# Side-chain replacements in an antibody Fv modelled against a Nocardia recombinase

The target is the resolvase/invertase-type recombinase catalytic domain-containing protein of Nocardia jinanensis.

Target sequence: MPYPYARRPSAQLRPTAIGFVRTEISGPHAPRHAEQIQRHARESGYRYLYTLRPPDDEPNPLTYVRALATALGAEVIIAFDLGQVDDRPALICDLGYRLETVCPHTVWAPSVPALVSGGAKV

Starting Fv, with VH and VL each numbered sequentially: VH: EVQLVESGPGLVQPSQSLSITCTVSGFSLSDYPIHWVRQSPGKGLEWLGVIFQLDYTAYNAAFISRLSITKDNSKSQVFFKMNSLQPNDTAVYYCDRPISFGFDPSYWGQGTLVTVSA VL: DVLMTQSPLSLPVSLGDQASISCRSSQTLDPDVLELFLEWYLQKPGQSPKLLIYKASNRDYGVPDRFSGSGSGTDFTLKISRVEAEDLGVYYCFQFLRGRFTFGGGTKLEIK

Predicted structure:
Amino acid sequence: MPYPYARRPSAQLRPTAIGFVRTEISGPHAPRHAEQIQRHARESGYRYLYTLRPPDDEPNPLTYVRALATALGAEVIIAFDLGQVDDRPALICDLGYRLETVCPHTVWAPSVPALVSGGAKV
Amino acid sequence: EVQLVESGPGLVQPSQSLSITCTVSGFSLSDYPIHWVRQSPGKGLEWLGVIFQLDYTAYNAAFISRLSITKDNSKSQVFFKMNSLQPNDTAVYYCDRPISFGFDPSYWGQGTLVTVSA
Amino acid sequence: DVLMTQSPLSLPVSLGDQASISCRSSQTLDPDVLELFLEWYLQKPGQSPKLLIYKASNRDYGVPDRFSGSGSGTDFTLKISRVEAEDLGVYYCFQFLRGRFTFGGGTKLEIK
């Protein structure tokens, strides 16, 4: 099996993930939110690719995040909380991504929004 | 300010391994991916691989069997190792911190020439 | 795999001329997304590559406005409105999508 980007474990393919932090929402907590997102990804066993911080002048930050997820082949998008997605998880999930939040910890499936405990692991 | 500096051996004998260290300053390796690119006279720029924030790596398929990228965040160093060098691996090797969606500027090291004797 | 095809391979100019460099991506997925990941670099002799344009048309900090990028879908163009001596070197387009990171073959801009 060719692996054009990376070596894979012989047993299972773990999901790829990105995180993002909107500084206009997180304010002075943006570094802490980014750290907590990375910790969540590590504890979940995800192949974590990047923490995106959309530029301050980006008119459509969620569209920008989705484009990055597509470009990197990400399967999971991690945010600190639902405020980061304007309290509308459908903006992420209706495009086929799993959304996870850190505080409170929630999981939103692509076909049906769902609030579940614990990060999804593959 | 932001700097990346490659340090490599210069000359390598055929079939031996190449080790290059990229030392960074002005930013934390825990916040940014680092890419490796080489430039040879016949092929121009060629992307080799990347190490992401949490140590996940991805490689160009042509190099995956002989290339390993690691890092030590506390030393601000990224390590590039490539095995089984041949004369056509003679190139200038770069590490870089790429621009990502306009978030931060792109920075490249100065490059280090590696010659594989014929 | 994704191929980035540049043309011309060599572009001789006189100082003050307009120059135009073309880049075509073999990637056909998500054409609205491709331009978000299209970059142009200049490498002057003896120097590292330097980013000129990102997102197909955005100039990096400090890049003169005589450089402009355009295009969408799979076809992209870099233009230099009035070539100066400092613009000479090799121009590369670069794209990534789904973890594929690919440079074009380069276009050498040189004095005729």

All structures and binding outcomes here are computational predictions, and none has been measured.

## Round 1

Bearing VH L54V/VL R98L, the binder is predicted to bind much less strongly than the starting design. Originally, VH Leu54 rests against target Ala41, Arg42 and Tyr48, while VL Arg98 hydrogen-bonds to target Ala71, backbone to backbone. The variant cannot be placed reliably on the target, so neither replacement can be singled out.

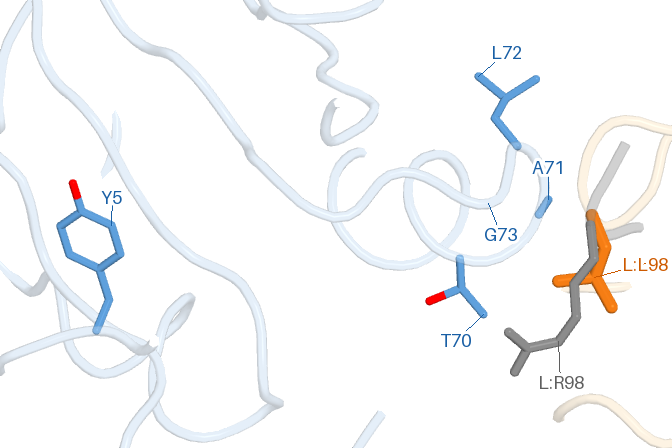
VL R98L near target Thr70, Ala71 and Leu72, with the old side chain gray, the new one orange and target residues blue. These views use one predicted model apiece and draw its polar contacts as dashes; only those that persist from model to model count as bonds in the text.

## Round 2

The VH Y59T/VL F96N variant's predicted affinity sinks below the running best. VH Tyr59 originally meets target Arg7, and VL Phe96 covers target Ala71 and Leu72. Polar asparagine may suit that nonpolar patch poorly, but the variant's placement is too uncertain to confirm this.

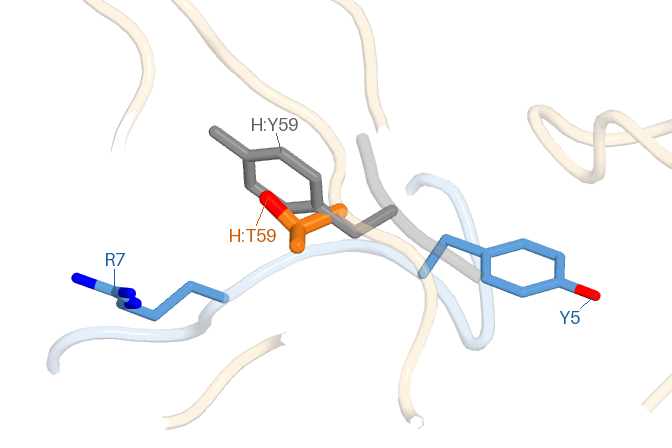
VH Y59T with target Tyr5 and Arg7.

## Round 3

For VH F52T/VL L36M, the model gives greatly impaired binding. VH Phe52 originally lies against target Leu49, whereas VL Leu36 only grazes target Ala67. Losing the ring over Leu49 is a plausible cause, though the replacements are paired and no dependable complex emerges.

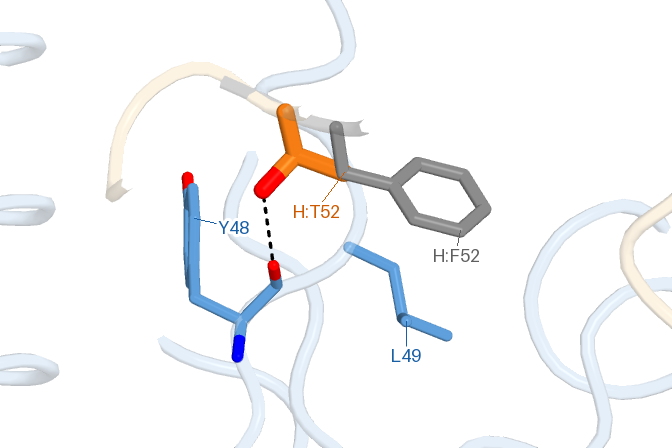
VH F52T with target Tyr48 and Leu49.

## Round 4

The predicted effect of VH Q53L on binding is strongly favorable, and the variant becomes the running best. Glutamine contacts only target Tyr50. Leucine reaches target Gln38, Tyr48, Leu49 and Tyr50 and forms a main-chain hydrogen bond with Leu49, suggesting that a nonpolar side chain seats this loop more closely.

As the Fv repositions, VH Ser30 gains a backbone hydrogen bond to target Gln38. VH Asp31 forms a salt bridge with target Arg53, which VH Phe103 no longer touches.

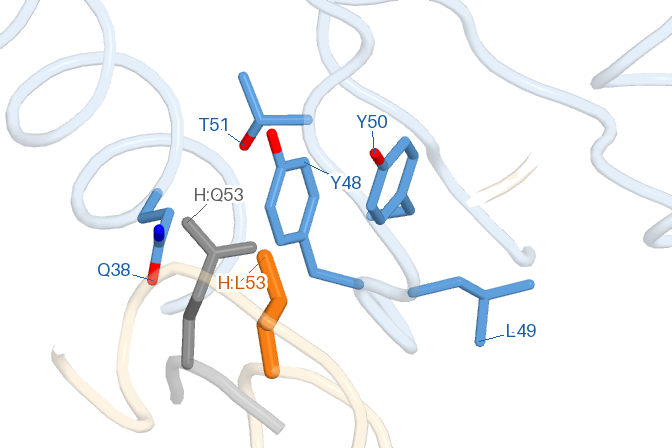
VH Q53L with target Gln38, Tyr48, Leu49 and Tyr50.

## Round 5

With VH L53D/L54D, the binder is expected to bind much less strongly. In the running best, these leucines span target Gln38, Ala41, Arg42 and Tyr48 through Tyr50, with main-chain bonds to Leu49 and Tyr48. The variant has no trustworthy placement. Burying adjacent carboxylates is probably costly, even near Arg42.

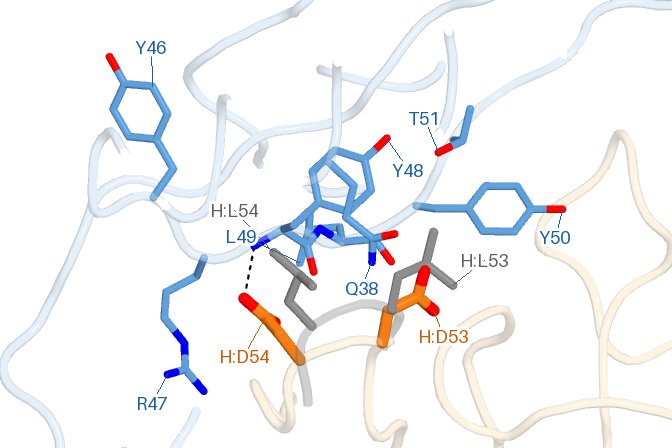
VH L53D/L54D with target Gln38 and Tyr46 through Thr51.

## Round 6

The VH L53D variant's computed affinity falls far below the running best. Aspartate keeps the main-chain bond to target Leu49 but loses all of leucine's packing. The Fv moves, and the salt bridge from VH Asp31 to target Arg53 disappears. Since leucine outperforms both glutamine and aspartate, this site appears to reward nonpolar contact.

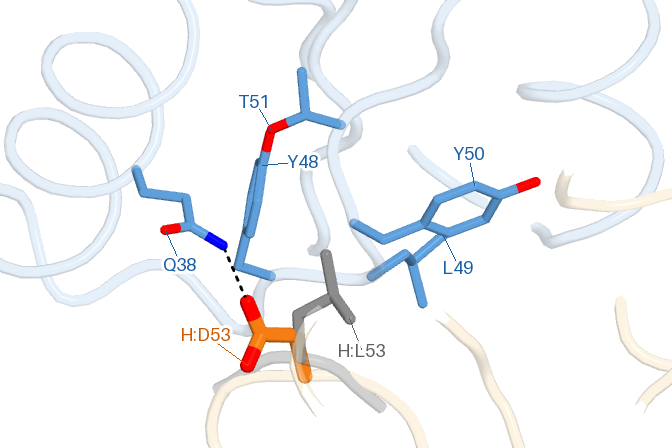
VH L53D with target Gln38, Tyr48, Leu49 and Tyr50.

## Round 7

Modelling of VL V33T/F37Y indicates essentially unaltered binding, so the running best stays. VL Thr33 loses valine's contact with target Ala67. VL Tyr37 retains target Ala67 and Ala71, trades Leu68 for Thr70 and hydrogen-bonds to the Ala67 backbone.

In the adjusted complex, VL Leu34 and Glu35 reach target Arg66 and Ala67, respectively. VH Phe103 leaves target Pro54 and Pro55, and VL Leu97 leaves target Ala71. Gains and losses seem to cancel.

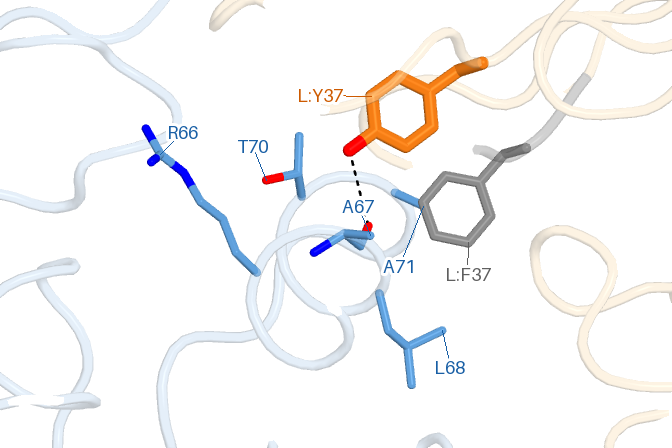
VL F37Y with target Ala67, Leu68, Thr70 and Ala71.

## Round 8

VH L54G has roughly no predicted effect on binding and is not kept. Glycine gives up packing against target Ala41, Arg42 and Tyr48, but the main-chain bond to Tyr48 survives a change in placement. The leucine side chain therefore appears dispensable here, and lost bulk at this position is unlikely to explain round 1 alone.

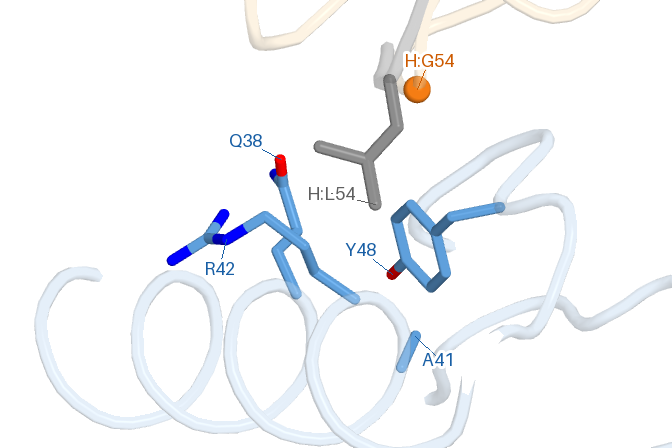
VH L54G with target Gln38, Ala41, Arg42 and Tyr48.

## Round 9

Carrying VH F52W/VL V33A, the binder is predicted to bind more strongly and becomes the running best. VH Trp52 stays on target Leu49 but lacks phenylalanine's contact with Leu72, while VL Ala33 withdraws from target Ala67. The Fv resettles, losing the hydrogen bond from VH Tyr56 to target Arg47 and the contact of VL Leu97 with target Ala71.

The larger ring may cover Leu49 better, but these contacts do not explain the gain, and neither replacement is tested alone.

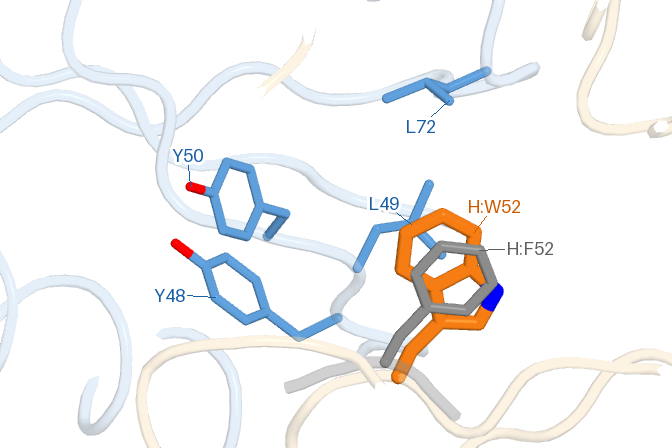
VH F52W with target Tyr48, Leu49, Tyr50 and Leu72.

## Round 10

The VH D104Y variant's modelled affinity drops below the running best. Neither side chain engages the target consistently. Nearby, VH Phe103 leaves target Pro54 and Pro55 for Tyr50, which VH Phe101 vacates. The cost is probably indirect, arising from the arrangement of CDR-H3.

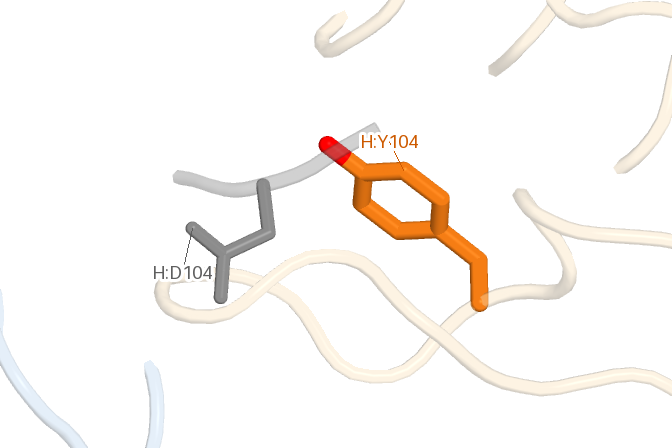
VH D104Y, with the old binder overlaid on the new pose and no target residue close enough to draw.

## Round 11

The model predicts improved binding for VH Y56D/VL F96L, and both are carried forward. VH Tyr56 lies against target Arg47 and Leu49. Aspartate keeps the Arg47 contact and forms a salt bridge with target Arg14, plausibly suiting this basic patch. VL Leu96 preserves phenylalanine's nonpolar contacts with target Ala71 and Leu72.

The Fv also moves, adding hydrogen bonds from VH Thr57 to target Arg47, through backbone, and from VL Lys55 to target Tyr64. VH Leu54 loses target Ala41, and VH Phe101 loses target Leu72. The credit cannot be divided between the replacements.

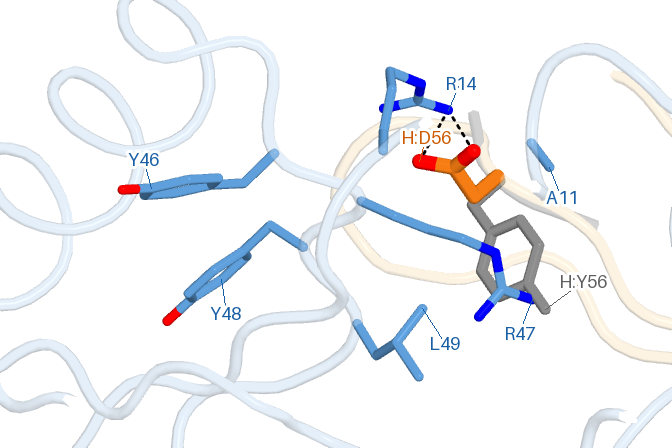
VH Y56D with target Arg14, Arg47 and Leu49.

## Round 12

The computed effect of VH Y59K/G102D on binding is favorable, making this the running best. VH Lys59 gives up the tyrosine's contact, by now with target Arg8. Where glycine makes no lasting contact, VH Asp102 fits against target Tyr50, Leu52 and Arg53, hydrogen-bonding to Tyr50 and the Arg53 backbone. A carboxylate suits such hydrogen-bond donors and may drive the gain, although it is not tested alone.

With the accompanying movement, VH Phe101 regains target Leu72 and forms a backbone hydrogen bond to target Tyr64, which VL Phe37 now also touches. VH Leu53, Ser100 and Phe103 lose their interactions with target Tyr48, Tyr50 and Leu52, respectively.

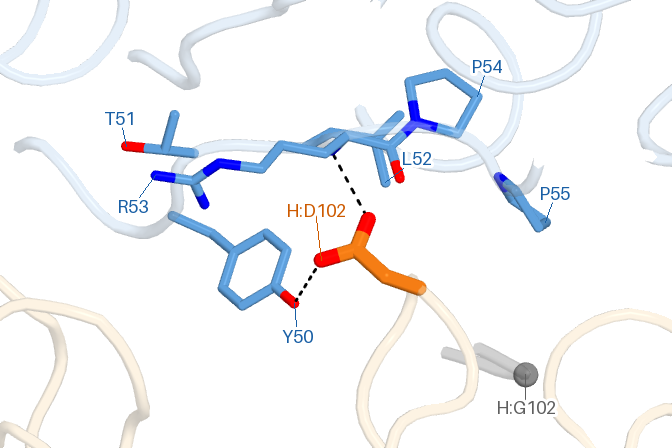
VH G102D with target Tyr50, Leu52 and Arg53, the old binder overlaid on the new pose.

## Round 13

Bearing VH L54M/VL F37A, the binder is expected to bind less strongly. VH Met54 keeps target Gln38, Arg42 and Tyr48 but misses Ala41. VL Ala37 loses the ring's contacts with target Tyr64, Ala67, Leu68 and Ala71.

VL Ala33 reaches target Thr70 and Ala71, and VH Asp56 pairs with target Arg47, while VH Ser30 loses its bond to target Gln38. Because VH position 54 tolerates glycine, the missing VL ring is the likelier cause.

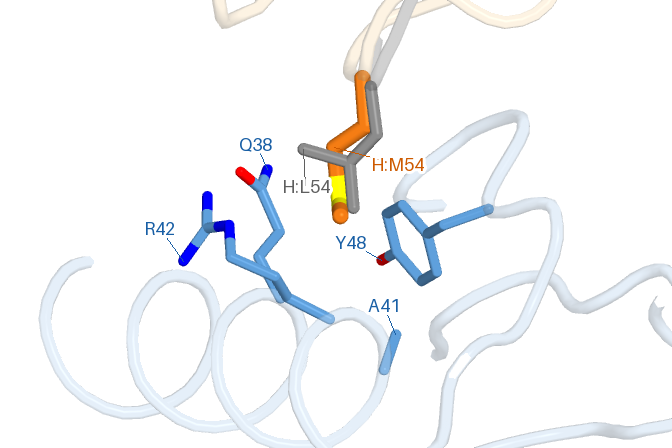
VH L54M with target Gln38, Ala41, Arg42 and Tyr48.

## Round 14

The VH A58W variant's predicted affinity stays about level with the running best, which is retained. Alanine only brushes target Arg47, whereas tryptophan reaches target Leu49 and Leu72. VH Asp56 switches its salt bridge from target Arg14 to Arg47 and touches Leu49. Backbone hydrogen bonds from VH Thr57 to target Arg47 and from VL Arg98 to target Ala71 are lost, perhaps offsetting the added packing.

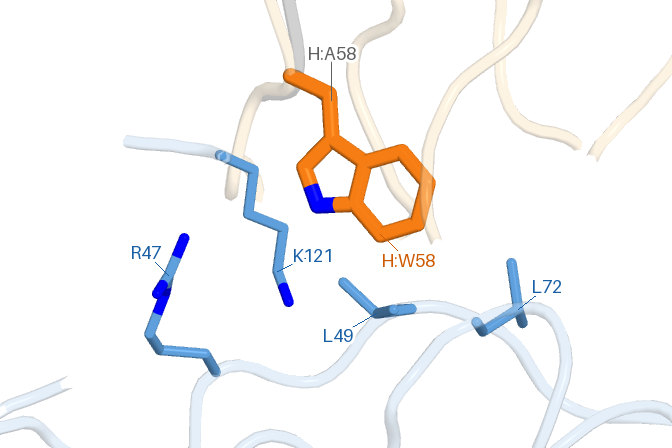
VH A58W with target Arg47, Leu49 and Leu72.

## Round 15

For VH S100G, modelled binding is practically unaltered, and the replacement is not kept. Both residues merely skim target Tyr50, suggesting that the serine hydroxyl contributes little by now. VH Phe101 gains a backbone hydrogen bond to target Tyr50 without evident benefit.

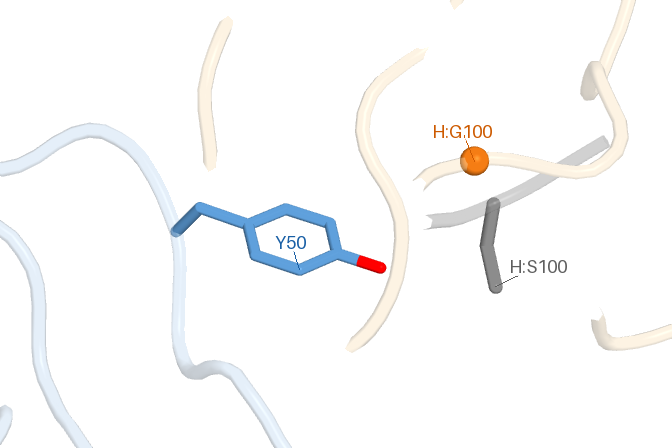
VH S100G with target Tyr50.

## The final design and the target's preferences

The best design overall comes from round 12 and carries VH F52W/Q53L/Y56D/Y59K/G102D and VL V33A/F96L. Its interface is modelled with confidence, and its predicted binding is far stronger than the starting design's.

Final Fv: VH: EVQLVESGPGLVQPSQSLSITCTVSGFSLSDYPIHWVRQSPGKGLEWLGVIWLLDDTAKNAAFISRLSITKDNSKSQVFFKMNSLQPNDTAVYYCDRPISFDFDPSYWGQGTLVTVSA VL: DVLMTQSPLSLPVSLGDQASISCRSSQTLDPDALELFLEWYLQKPGQSPKLLIYKASNRDYGVPDRFSGSGSGTDFTLKISRVEAEDLGVYYCFQLLRGRFTFGGGTKLEIK

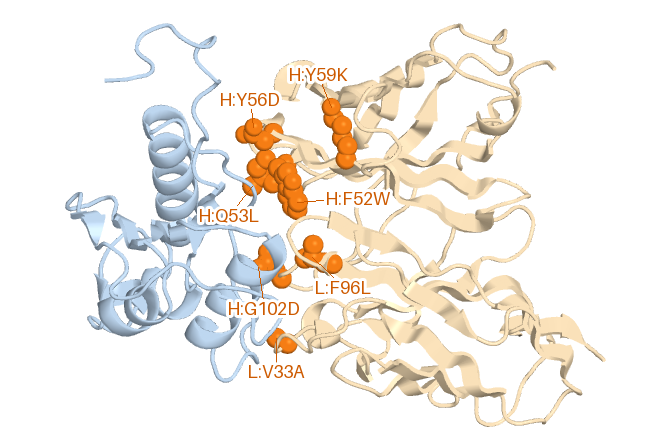
The final complex, with the target pale blue, the binder pale orange and side chains that differ from the start as orange spheres.

The predictions favor nonpolar cover over target Leu49 and Tyr50, most clearly from leucine at VH 53, supported by an aromatic ring at VH 52. Along the target helix from Tyr64 to Leu72, the preferred designs have rings at VH 101 and VL 37 and a nonpolar residue at VL 96. Backbone hydrogen bonds to target Arg47, Leu49 and Ala71 accompany this packing.

Acidic residues appear useful where they find partners: VH Asp31 with target Arg53, VH Asp56 with target Arg14, and VH Asp102 with target Tyr50 and the Arg53 backbone. The evidence for Asp56 and Asp102 comes only from paired replacements. Bulk at VH 54 or 58 and a hydroxyl at VH 100 offer little predicted advantage.

The models argue against aspartate at VH 53 and tyrosine in place of VH Asp104. Less certainly, they disfavor threonine at VH 52, alanine at VL 37 and asparagine at VL 96.